# Fitting an antibody to an oily patch with an acidic edge

How does one binding surface satisfy both greasy side chains and a run of negative charges? The first call for close, water-excluding contact, while the second need water or polar partners. Our target, a Cro/CI family transcriptional regulator from Lactobacillales, sets the two side by side.

The target sequence is: MNQWLKKKRESLGYTQESFAKEIGIAKTTYSSYEQGYRNPTVQTAKKMAKILQVPWTIFFDEEVLETYDF

The starting binder is an antibody Fv: VH: EVQLVQSGAEVKKPGESLNISCKASGYNFTMYGIAWVRQLPGKGLEWMGIIVPFIDQKRYSPSFQGQVTISADKSISTAYLQWRSLKASDSAVYYCARRDFLRKARDLWGRGTLVTVSS VL: QSVLTQPPSVSGAPGQRVTISCAGSSSNIGGRNSVYWYQQLPGTAPKLLIYGNNKRASGVPDRFSGSKSGTSASLAITGLQAEDEADYYCQSRDKSLRYAAVFGTGTKVTVL

Computed backbone of the complex, before any changes:
């Protein structure tokens, strides 16, 4: 679970659906990022990071974020 | 000027609480992490943990989990390291270091806070 | 409880080359985890020298170089100068510690 991503999205007033629409991806794809099942592409991470006002590299930062094995 | 200014040296007794600070200036505090590093007398560097204010997240080294509290106040660009009850073994120099997210490096260091805990 | 082992000391005469090893494992240096190097002059805070295994931080002379091979890393100092007398630490992340940052044991460089 990427609680930081959910909190950031909510702080800007987006639903999962409206945020996914803003980025140009499916809601189910975005939901998988919040759940931690998938990492975004670098291109998608940069789009999200611009809106969220975070460094895009946070999406891939293993020191800060936990990773899950499937 | 880009810098981290740490609070001054502390002389404490066992059982006392302590809060030491690390104030950032000259850069956007919310776009970087702040790591804490302990150096015991005559010993090497030990990573204690990190706080990442822009996602309100923190992580502790397993060796320090439950031993200290790391926090930050974004409104004054300040990170904190806190003890509820100091031990003599907590006597050390404590550094804060800015952690960037491009290079993932500790590229800016405070001068350290000397904490002495003795009877 | 360091997972990155460095020699306690190395020494060299002015102008000589010294190297500092940083022995790790498959869970840290042997994986995809970058190696960083820090210099700590006597009585001062650490300073970043090397990031990303082999890239020098701003203002660091080119006589400092880093490398990584297998499960180990190395810092080389060529043209050794008196001001290089300091403690040097490698740093990486370790998968077995959920990618927590780990410092090496530290190496004192002495200029003879």
């Amino acid at each position: 679970m990427n609680q930081w991503l959910k909190k950031k999205r909510e702080s800007l007033g987006y639903t999962q659906e409206s945020f996914a629409k803003e980025i140009g991806i499916a809601k189910t794809t975005y939901s998988s990022y919040e759940q931690g099942y998938r990492n975004p592409t670098v291109q998608t991470a940069k789009k999200m990071a611009k809106i969220l006002q975070v460094p895009w590299t946070i999406f891939f930062d293993e020191e800060v974020l936990e990773t899950y094995d499937f | 000027e880009v810098q981290l200014v740490q609070s001054g040296a502390e002389v404490k007794k066992p059982g006392e609480s302590l809060n030491i600070s690390c104030k950032a200036s000259g850069y956007n505090f919310t776009m970087y992490g702040i790591a804490w590093v302990r150096q015991l007398p005559g010993k090497g560097l030990e990573w204690m943990g990190i706080i990442v204010p822009f996602i309100d997240q923190k992580r502790y080294s397993p060796s320090f989990q439950g031993q200290v509290t790391i926090s930050a106040d974004k409104s004054i660009s300040t990170a904190y390291l806190q003890w509820r009850s100091l031990k003599a073994s907590d006597s050390a120099v404590y550094y804060c270091a800015r952690r960037d997210f491009l290079r993932k490096a500790r590229d800016l260091w405070g001068r350290g806070t000397l904490v002495t805990v003795s009877s | 409880q360091s997972v990155l082992t460095q020699p306690p000391s190395v020494s060299g005469a002015p102008g000589q080359r010294v190297t500092i090893s940083c022995a790790g494992s498959s869970s840290n240096i042997g994986g995809r985890n970058s190696v960083y190097w820090y210099q700590q002059l006597p009585g001062t805070a650490p300073k970043l020298l090397i990031y990303g295994n082999n890239k020098r931080a701003s203002g660091v002379p080119d006589r400092f170089s880093g490398s990584k091979s297998g499960t180990s890393a190395s810092l080389a100092i060529t043209g050794l100068q008196a001001e290089d007398e300091a403690d040097y630490y490698c740093q990486s992340r370790d998968k077995s510690l959920r990618y927590a940052a780990v410092f090496g044991t530290g190496t004192k460089v002495t200029v003879l």

All structures and binding effects here are model predictions, and none is an experimental finding. Residues are numbered sequentially along each chain. H: and L: mark the antibody's heavy and light chains, and residues without a prefix belong to the target.

The heavy chain covers a hydrophobic patch formed by W4, V54, P55, I58 and V64. Arginines from both chains meet the acidic stretch of D61, E62, E63 and E66. Each mutant is compared with its parent, the best design so far.

## The hydrophobic patch and its rim

Does H:F101H make this binder stickier to the target? No, it is predicted to be less sticky. In CDR-H3, the phenylalanine lies against P55, I58, D61 and V64 and makes a backbone hydrogen bond to T57. Histidine keeps that bond, but its packing shrinks to P55. The smaller, more polar ring probably covers this oily surface less well.

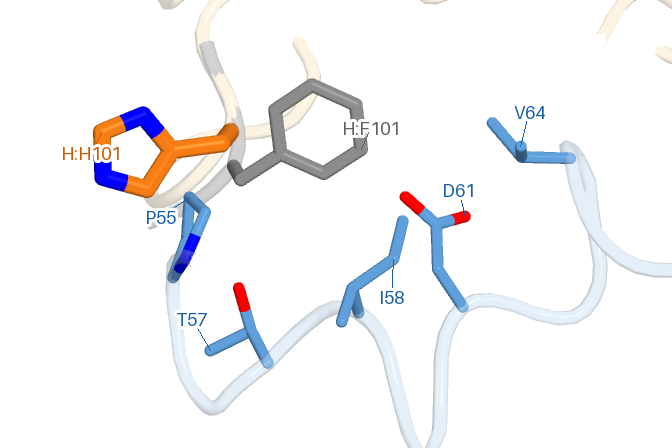
H:F101H beside P55, T57, I58, D61 and V64, with the old side chain in gray, the new one in orange and target residues in blue. These views use one predicted model apiece and draw its polar contacts as dashes; the text follows the consensus of the predictions, so the two can differ.

How does the H:V52I mutant stack up against the parent? It falls behind in predicted binding. Valine and isoleucine both rest on V64 from CDR-H2, so the contacts do not explain the loss. Perhaps there is little room for the extra carbon.

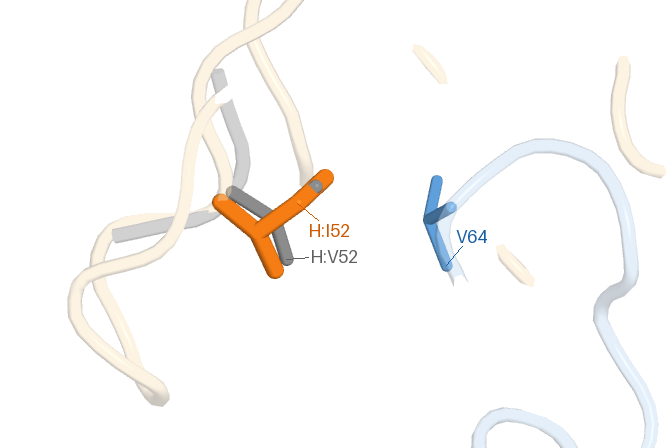
H:V52I and target residue V64.

Keep or toss H:I55F together with L:R98T? Toss, as predicted binding worsens sharply. In the parent, H:I55 nestles against W4 and I58, and L:R98 forms a salt bridge with E66. The mutant has no reliable modelled placement, so its contacts are unknown. A bulky ring could crowd the patch and threonine cannot supply the charge, but the two effects cannot be separated.

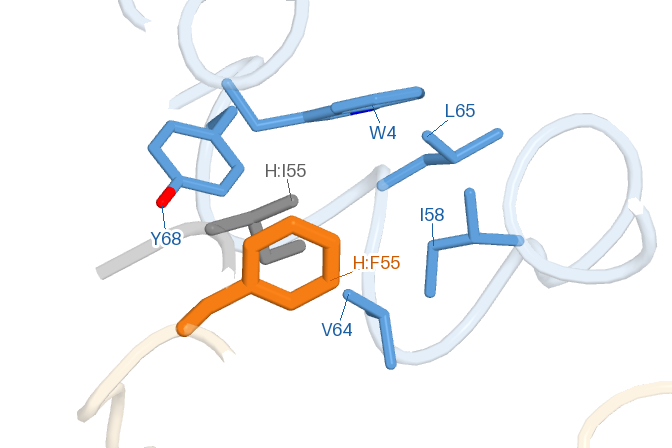
H:I55F with W4, I58, V64, L65 and Y68.

## The acidic stretch

Would L:R98F make a stronger or a weaker candidate? Weaker, the prediction suggests. This CDR-L3 arginine gives up its salt bridge with E66, and the phenylalanine only grazes E62. An uncharged ring likely has little to offer among exposed carboxylates.

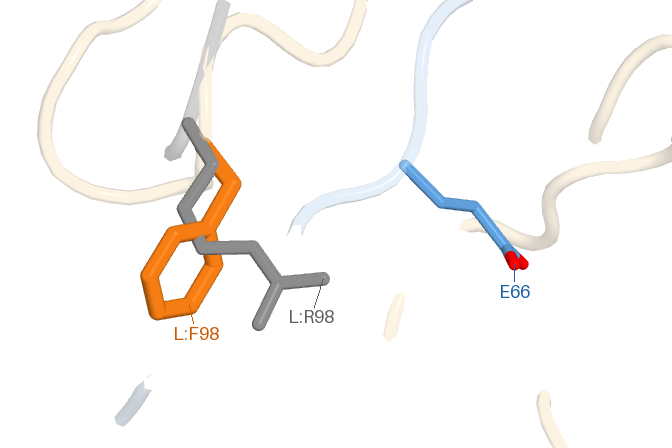
L:R98F and target residue E66.

In the model, do H:R59H and L:R93S together tighten or loosen the complex? They loosen it. Histidine preserves H:R59's hydrogen bond to the E63 backbone but loses its contact with V64. Serine makes no lasting contact where L:R93 leaned on E63, and the bridge between L:R98 and E66 also disappears. Removing arginines beside an acidic stretch plausibly costs both reach and attraction, though neither mutation can be singled out.

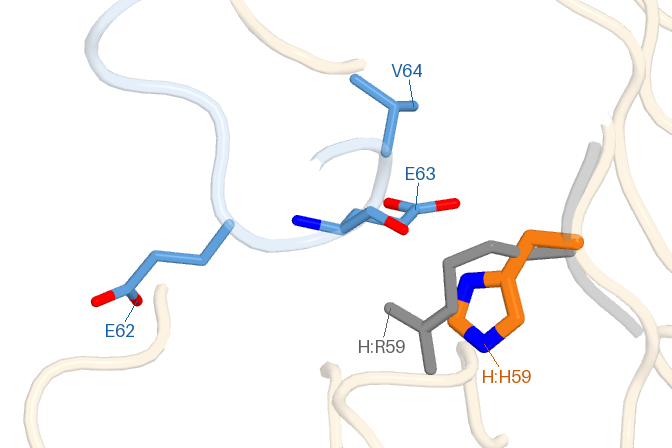
H:R59H with E62, E63 and V64.

Would L:A101P tighten or loosen the grip on the target? It is predicted to tighten it. The alanine in CDR-L3 only brushes E63, whereas proline settles against it. Even a glutamate has a short hydrocarbon stem that a ring can lie on, and proline may also steady the loop by restricting its backbone. This mutant becomes the parent.

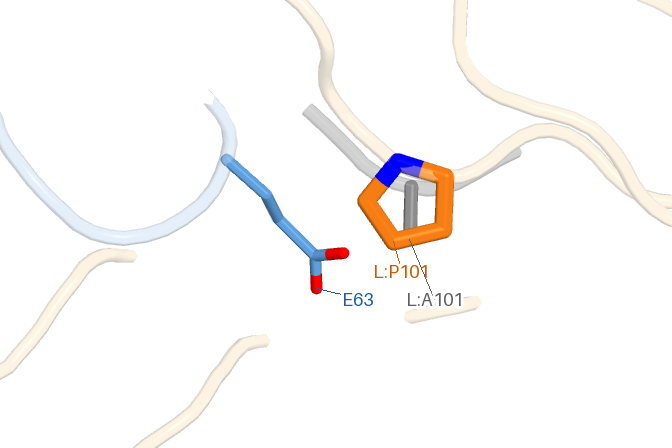
L:A101P and target residue E63.

Does L:Y99D make the binder stickier? No, the model has it less sticky. Both tyrosine and aspartate sit against E62, but a broad aromatic ring has given way to a small negative group. Repulsion between neighbouring carboxylates is a likely cause.

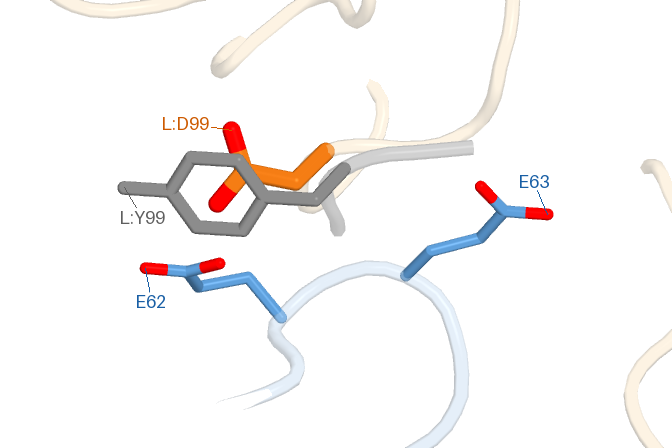
L:Y99D with E62 and E63.

## Where the patch meets the acids

How does H:F101H combined with L:R93Y stack up against the parent? Far behind, by prediction. The histidine now hydrogen-bonds to D61, without the phenylalanine's packing or its backbone bond to T57. Tyrosine lies against E63, as L:R93 did. Elsewhere, H:R99 gains packing on E63 and H:K104 bonds to the F60 backbone. These additions apparently fail to make up for what the pair removes.

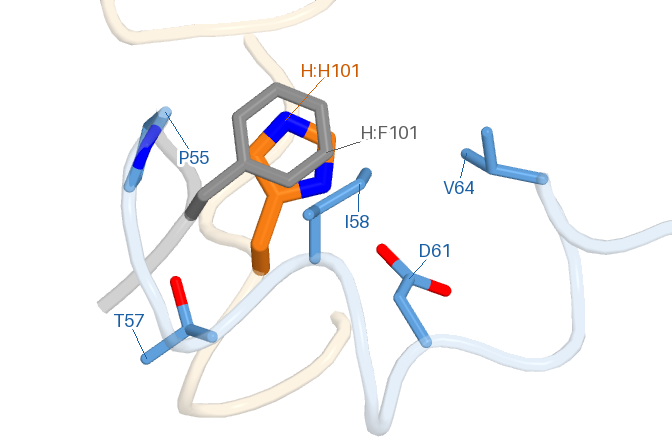
H:F101H from the double mutant, with P55, T57, I58, D61 and V64.

Keep or toss H:F101H alone, now on the parent carrying L:A101P? Toss, because computed binding drops steeply. Histidine again holds on to P55 and the backbone bond to T57 while letting go of I58, D61 and V64, and H:R99 gains packing on E63. So this mutation can produce a large loss without L:R93Y. The contacts do not show why it costs more than it did in the starting design.

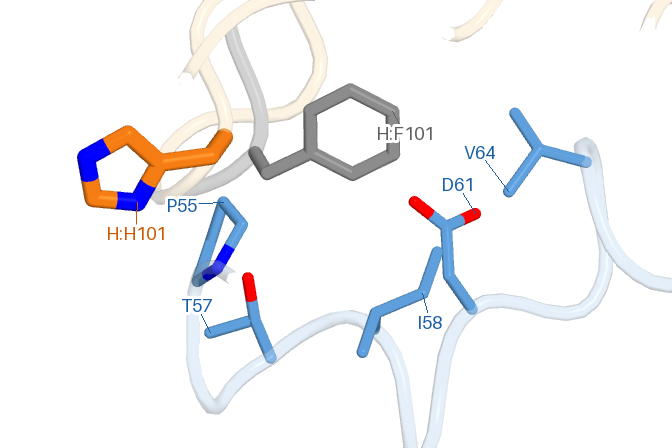
H:F101H as a single mutation, with P55, T57, I58, D61 and V64.

Would H:V52I with L:R93Y be a stronger or a weaker candidate? The model suggests weaker. Isoleucine keeps the contact with V64, while tyrosine only skims E63 and lacks arginine's complementary charge. Since H:V52I was already unfavorable alone on the earlier parent, the tyrosine's share is uncertain.

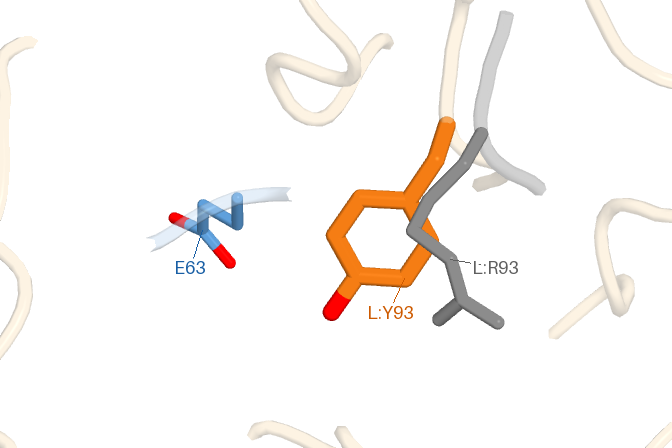
L:R93Y and target residue E63.

## The heavy-chain loops

In the model, does H:I55L tighten or loosen the complex? It loosens it. Leucine touches W4 and I58 just as isoleucine does, so the contacts offer no explanation. These side chains are equal in size but branch at different carbons, which suggests that shape matters here as well as greasiness.

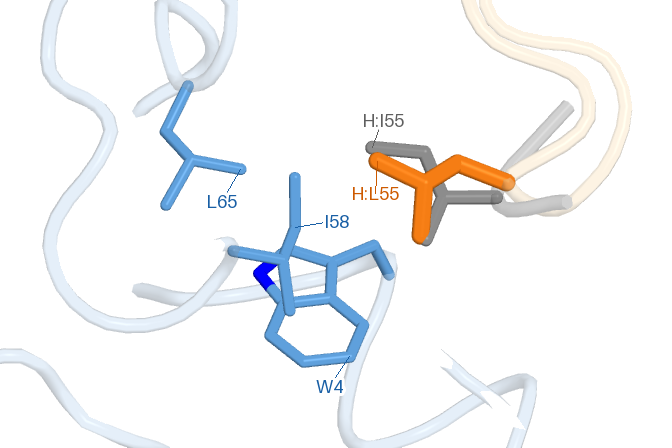
H:I55L with W4, I58 and L65.

Would H:G33I tighten or loosen the grip? Loosen it, according to the prediction. The CDR-H1 glycine has no stable contact with the target, and isoleucine reaches V64. H:Q57 also gains a hydrogen bond to the V64 backbone, but L:R93 comes away from E63. The added bulk may shift the interface, so that a new hydrophobic contact comes at the expense of the existing fit.

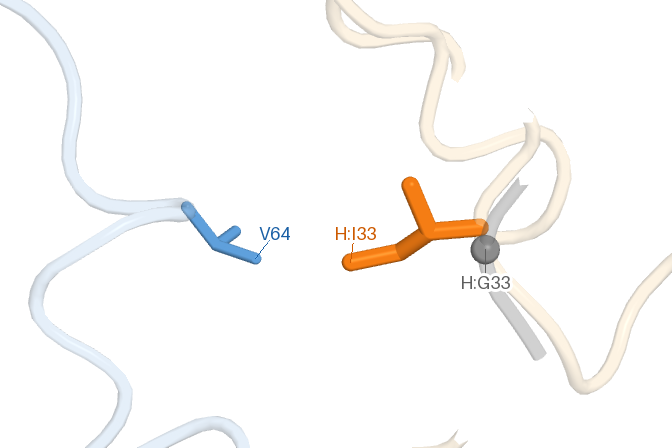
H:G33I and target residue V64.

Do H:F54R and H:K104S together make the binder stickier? No, it is predicted to be much less sticky. In the parent, H:F54 spreads over V54, P55 and I58 and makes a backbone hydrogen bond to K8, while H:K104 only grazes F60 and D61. The model cannot place the mutant with confidence. Arginine seems ill suited to an oily surface beside a lysine, but losing the charge of H:K104 may contribute too.

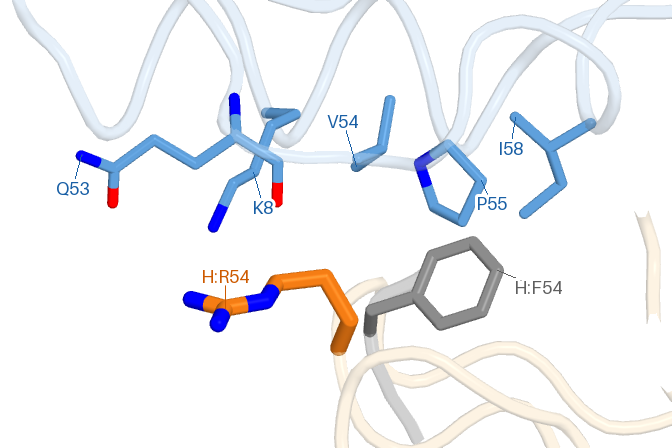
H:F54R with K8, Q53, V54, P55 and I58.

How does H:F54H with L:R98K compare with the parent? It trails far behind in predicted binding. Histidine touches and hydrogen-bonds to K8, abandoning V54, P55 and I58. L:R98, which in this parent only brushes E62 and E66, becomes a lysine that lies against Y68 and hydrogen-bonds to it.

The changes spread further: H:W47 bonds to E63, H:R59 bonds to the E62 backbone, H:Q57 meets V64, and L:R93 loses its packing on E63. The new polar contacts probably cannot repay the uncovered patch, although neither mutation is isolated here.

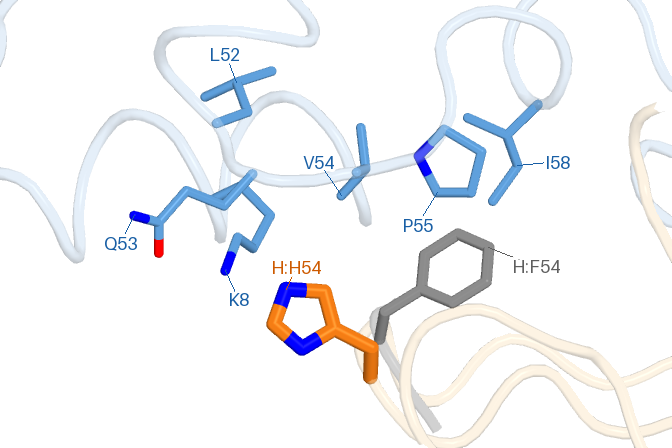
H:F54H with K8, L52, Q53, V54, P55 and I58.

Keep or toss H:I55D? Toss, since predicted binding is far worse. The isoleucine's contacts with W4 and I58 have no trustworthy counterpart, because the mutant's position on the target is uncertain. Burying a carboxylate there would mean stripping away its water without offering a positive partner, which may be why this loss exceeds leucine's.

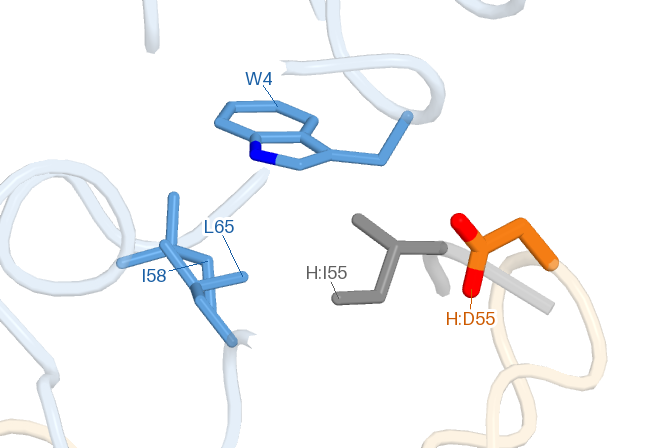
H:I55D laid onto the parent's pose, with W4, I58 and L65.

Would H:R99S with H:F101Y be a stronger or a weaker candidate? Much weaker, the model suggests, and it finds no dependable binding arrangement. Serine cannot reproduce H:R99's salt bridges with D61 and E63. Tyrosine retains the ring that covers P55, I58 and V64 in the parent, but adds a hydroxyl that needs space and a partner. Either change could be responsible.

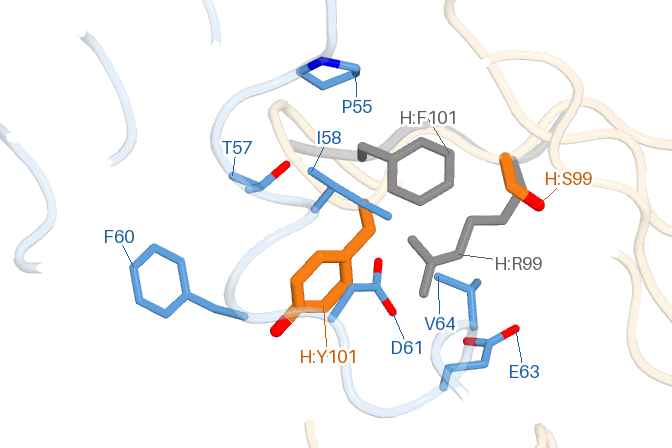
H:F101Y and H:R99S laid onto the parent's pose, with P55, T57, I58, F60, D61, E63 and V64.

In the model, do H:P53L and H:K58T together tighten or loosen the complex? They tighten it, and both are carried forward. Neither CDR-H2 position has a lasting contact with the target before or after, so direct contacts cannot explain the gain. The pair may alter how the loop presents H:F54 and H:I55, but neither mutation can take the credit alone.

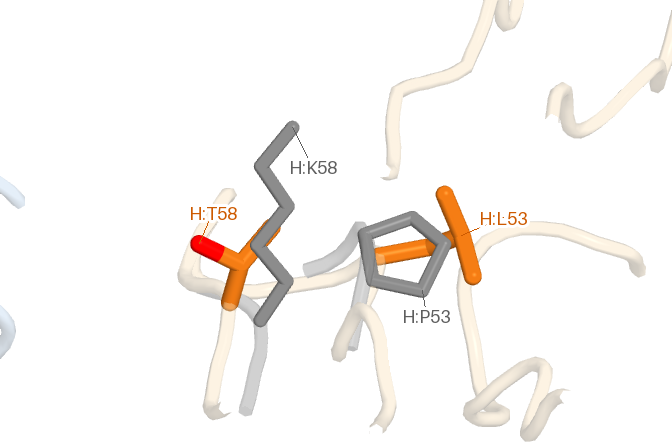
H:K58T and H:P53L, with no target residue close enough to be drawn.

## What this target wants from a binder

The best design carries L:A101P, H:P53L and H:K58T. Its predicted binding is far better than that of the start, and its interface is modelled with confidence.

Its sequence is: VH: EVQLVQSGAEVKKPGESLNISCKASGYNFTMYGIAWVRQLPGKGLEWMGIIVLFIDQTRYSPSFQGQVTISADKSISTAYLQWRSLKASDSAVYYCARRDFLRKARDLWGRGTLVTVSS VL: QSVLTQPPSVSGAPGQRVTISCAGSSSNIGGRNSVYWYQQLPGTAPKLLIYGNNKRASGVPDRFSGSKSGTSASLAITGLQAEDEADYYCQSRDKSLRYAPVFGTGTKVTVL

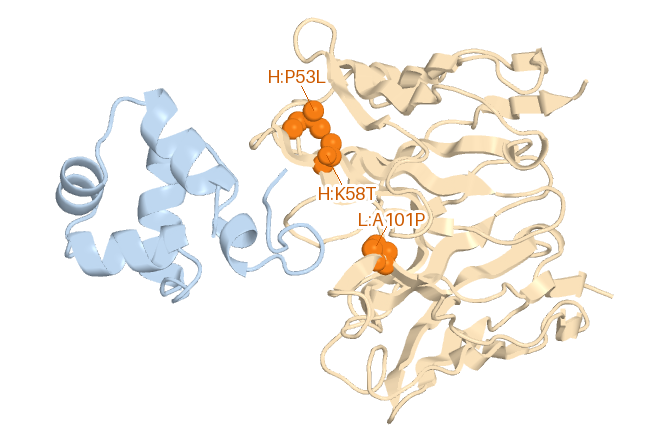
The whole final complex, with the target in pale blue, the binder in pale orange and side chains that differ from the start as orange spheres.

Over the hydrophobic patch, the predictions favor closely fitted nonpolar side chains. That means phenylalanine at H:101 across P55, I58 and V64, isoleucine at H:55 against W4 and I58, and valine at H:52 against V64. They also favor keeping the H:F54 ring over V54, P55 and I58, though it was only replaced alongside other mutations. H:M31 and H:I50 complete this cover in the final model.

Along the acidic stretch, the favored design uses positive charge supported by packing. H:R99 pairs with D61 and E63, H:R106 and L:R93 also form salt bridges with E63, and H:R59 bonds to its backbone. Tyrosine at L:99 and proline at L:101 lie against E62 and E63. Arginine is preferred to phenylalanine at L:98, although its bridge to E66 is absent from the final model.

The predictions argue against polar or charged replacements over the patch, a negative charge beside E62, and extra bulk at H:33 or H:52. Even swaps between similar hydrophobic residues can cost predicted binding, while loop positions that make no steady contact with the target can still improve it.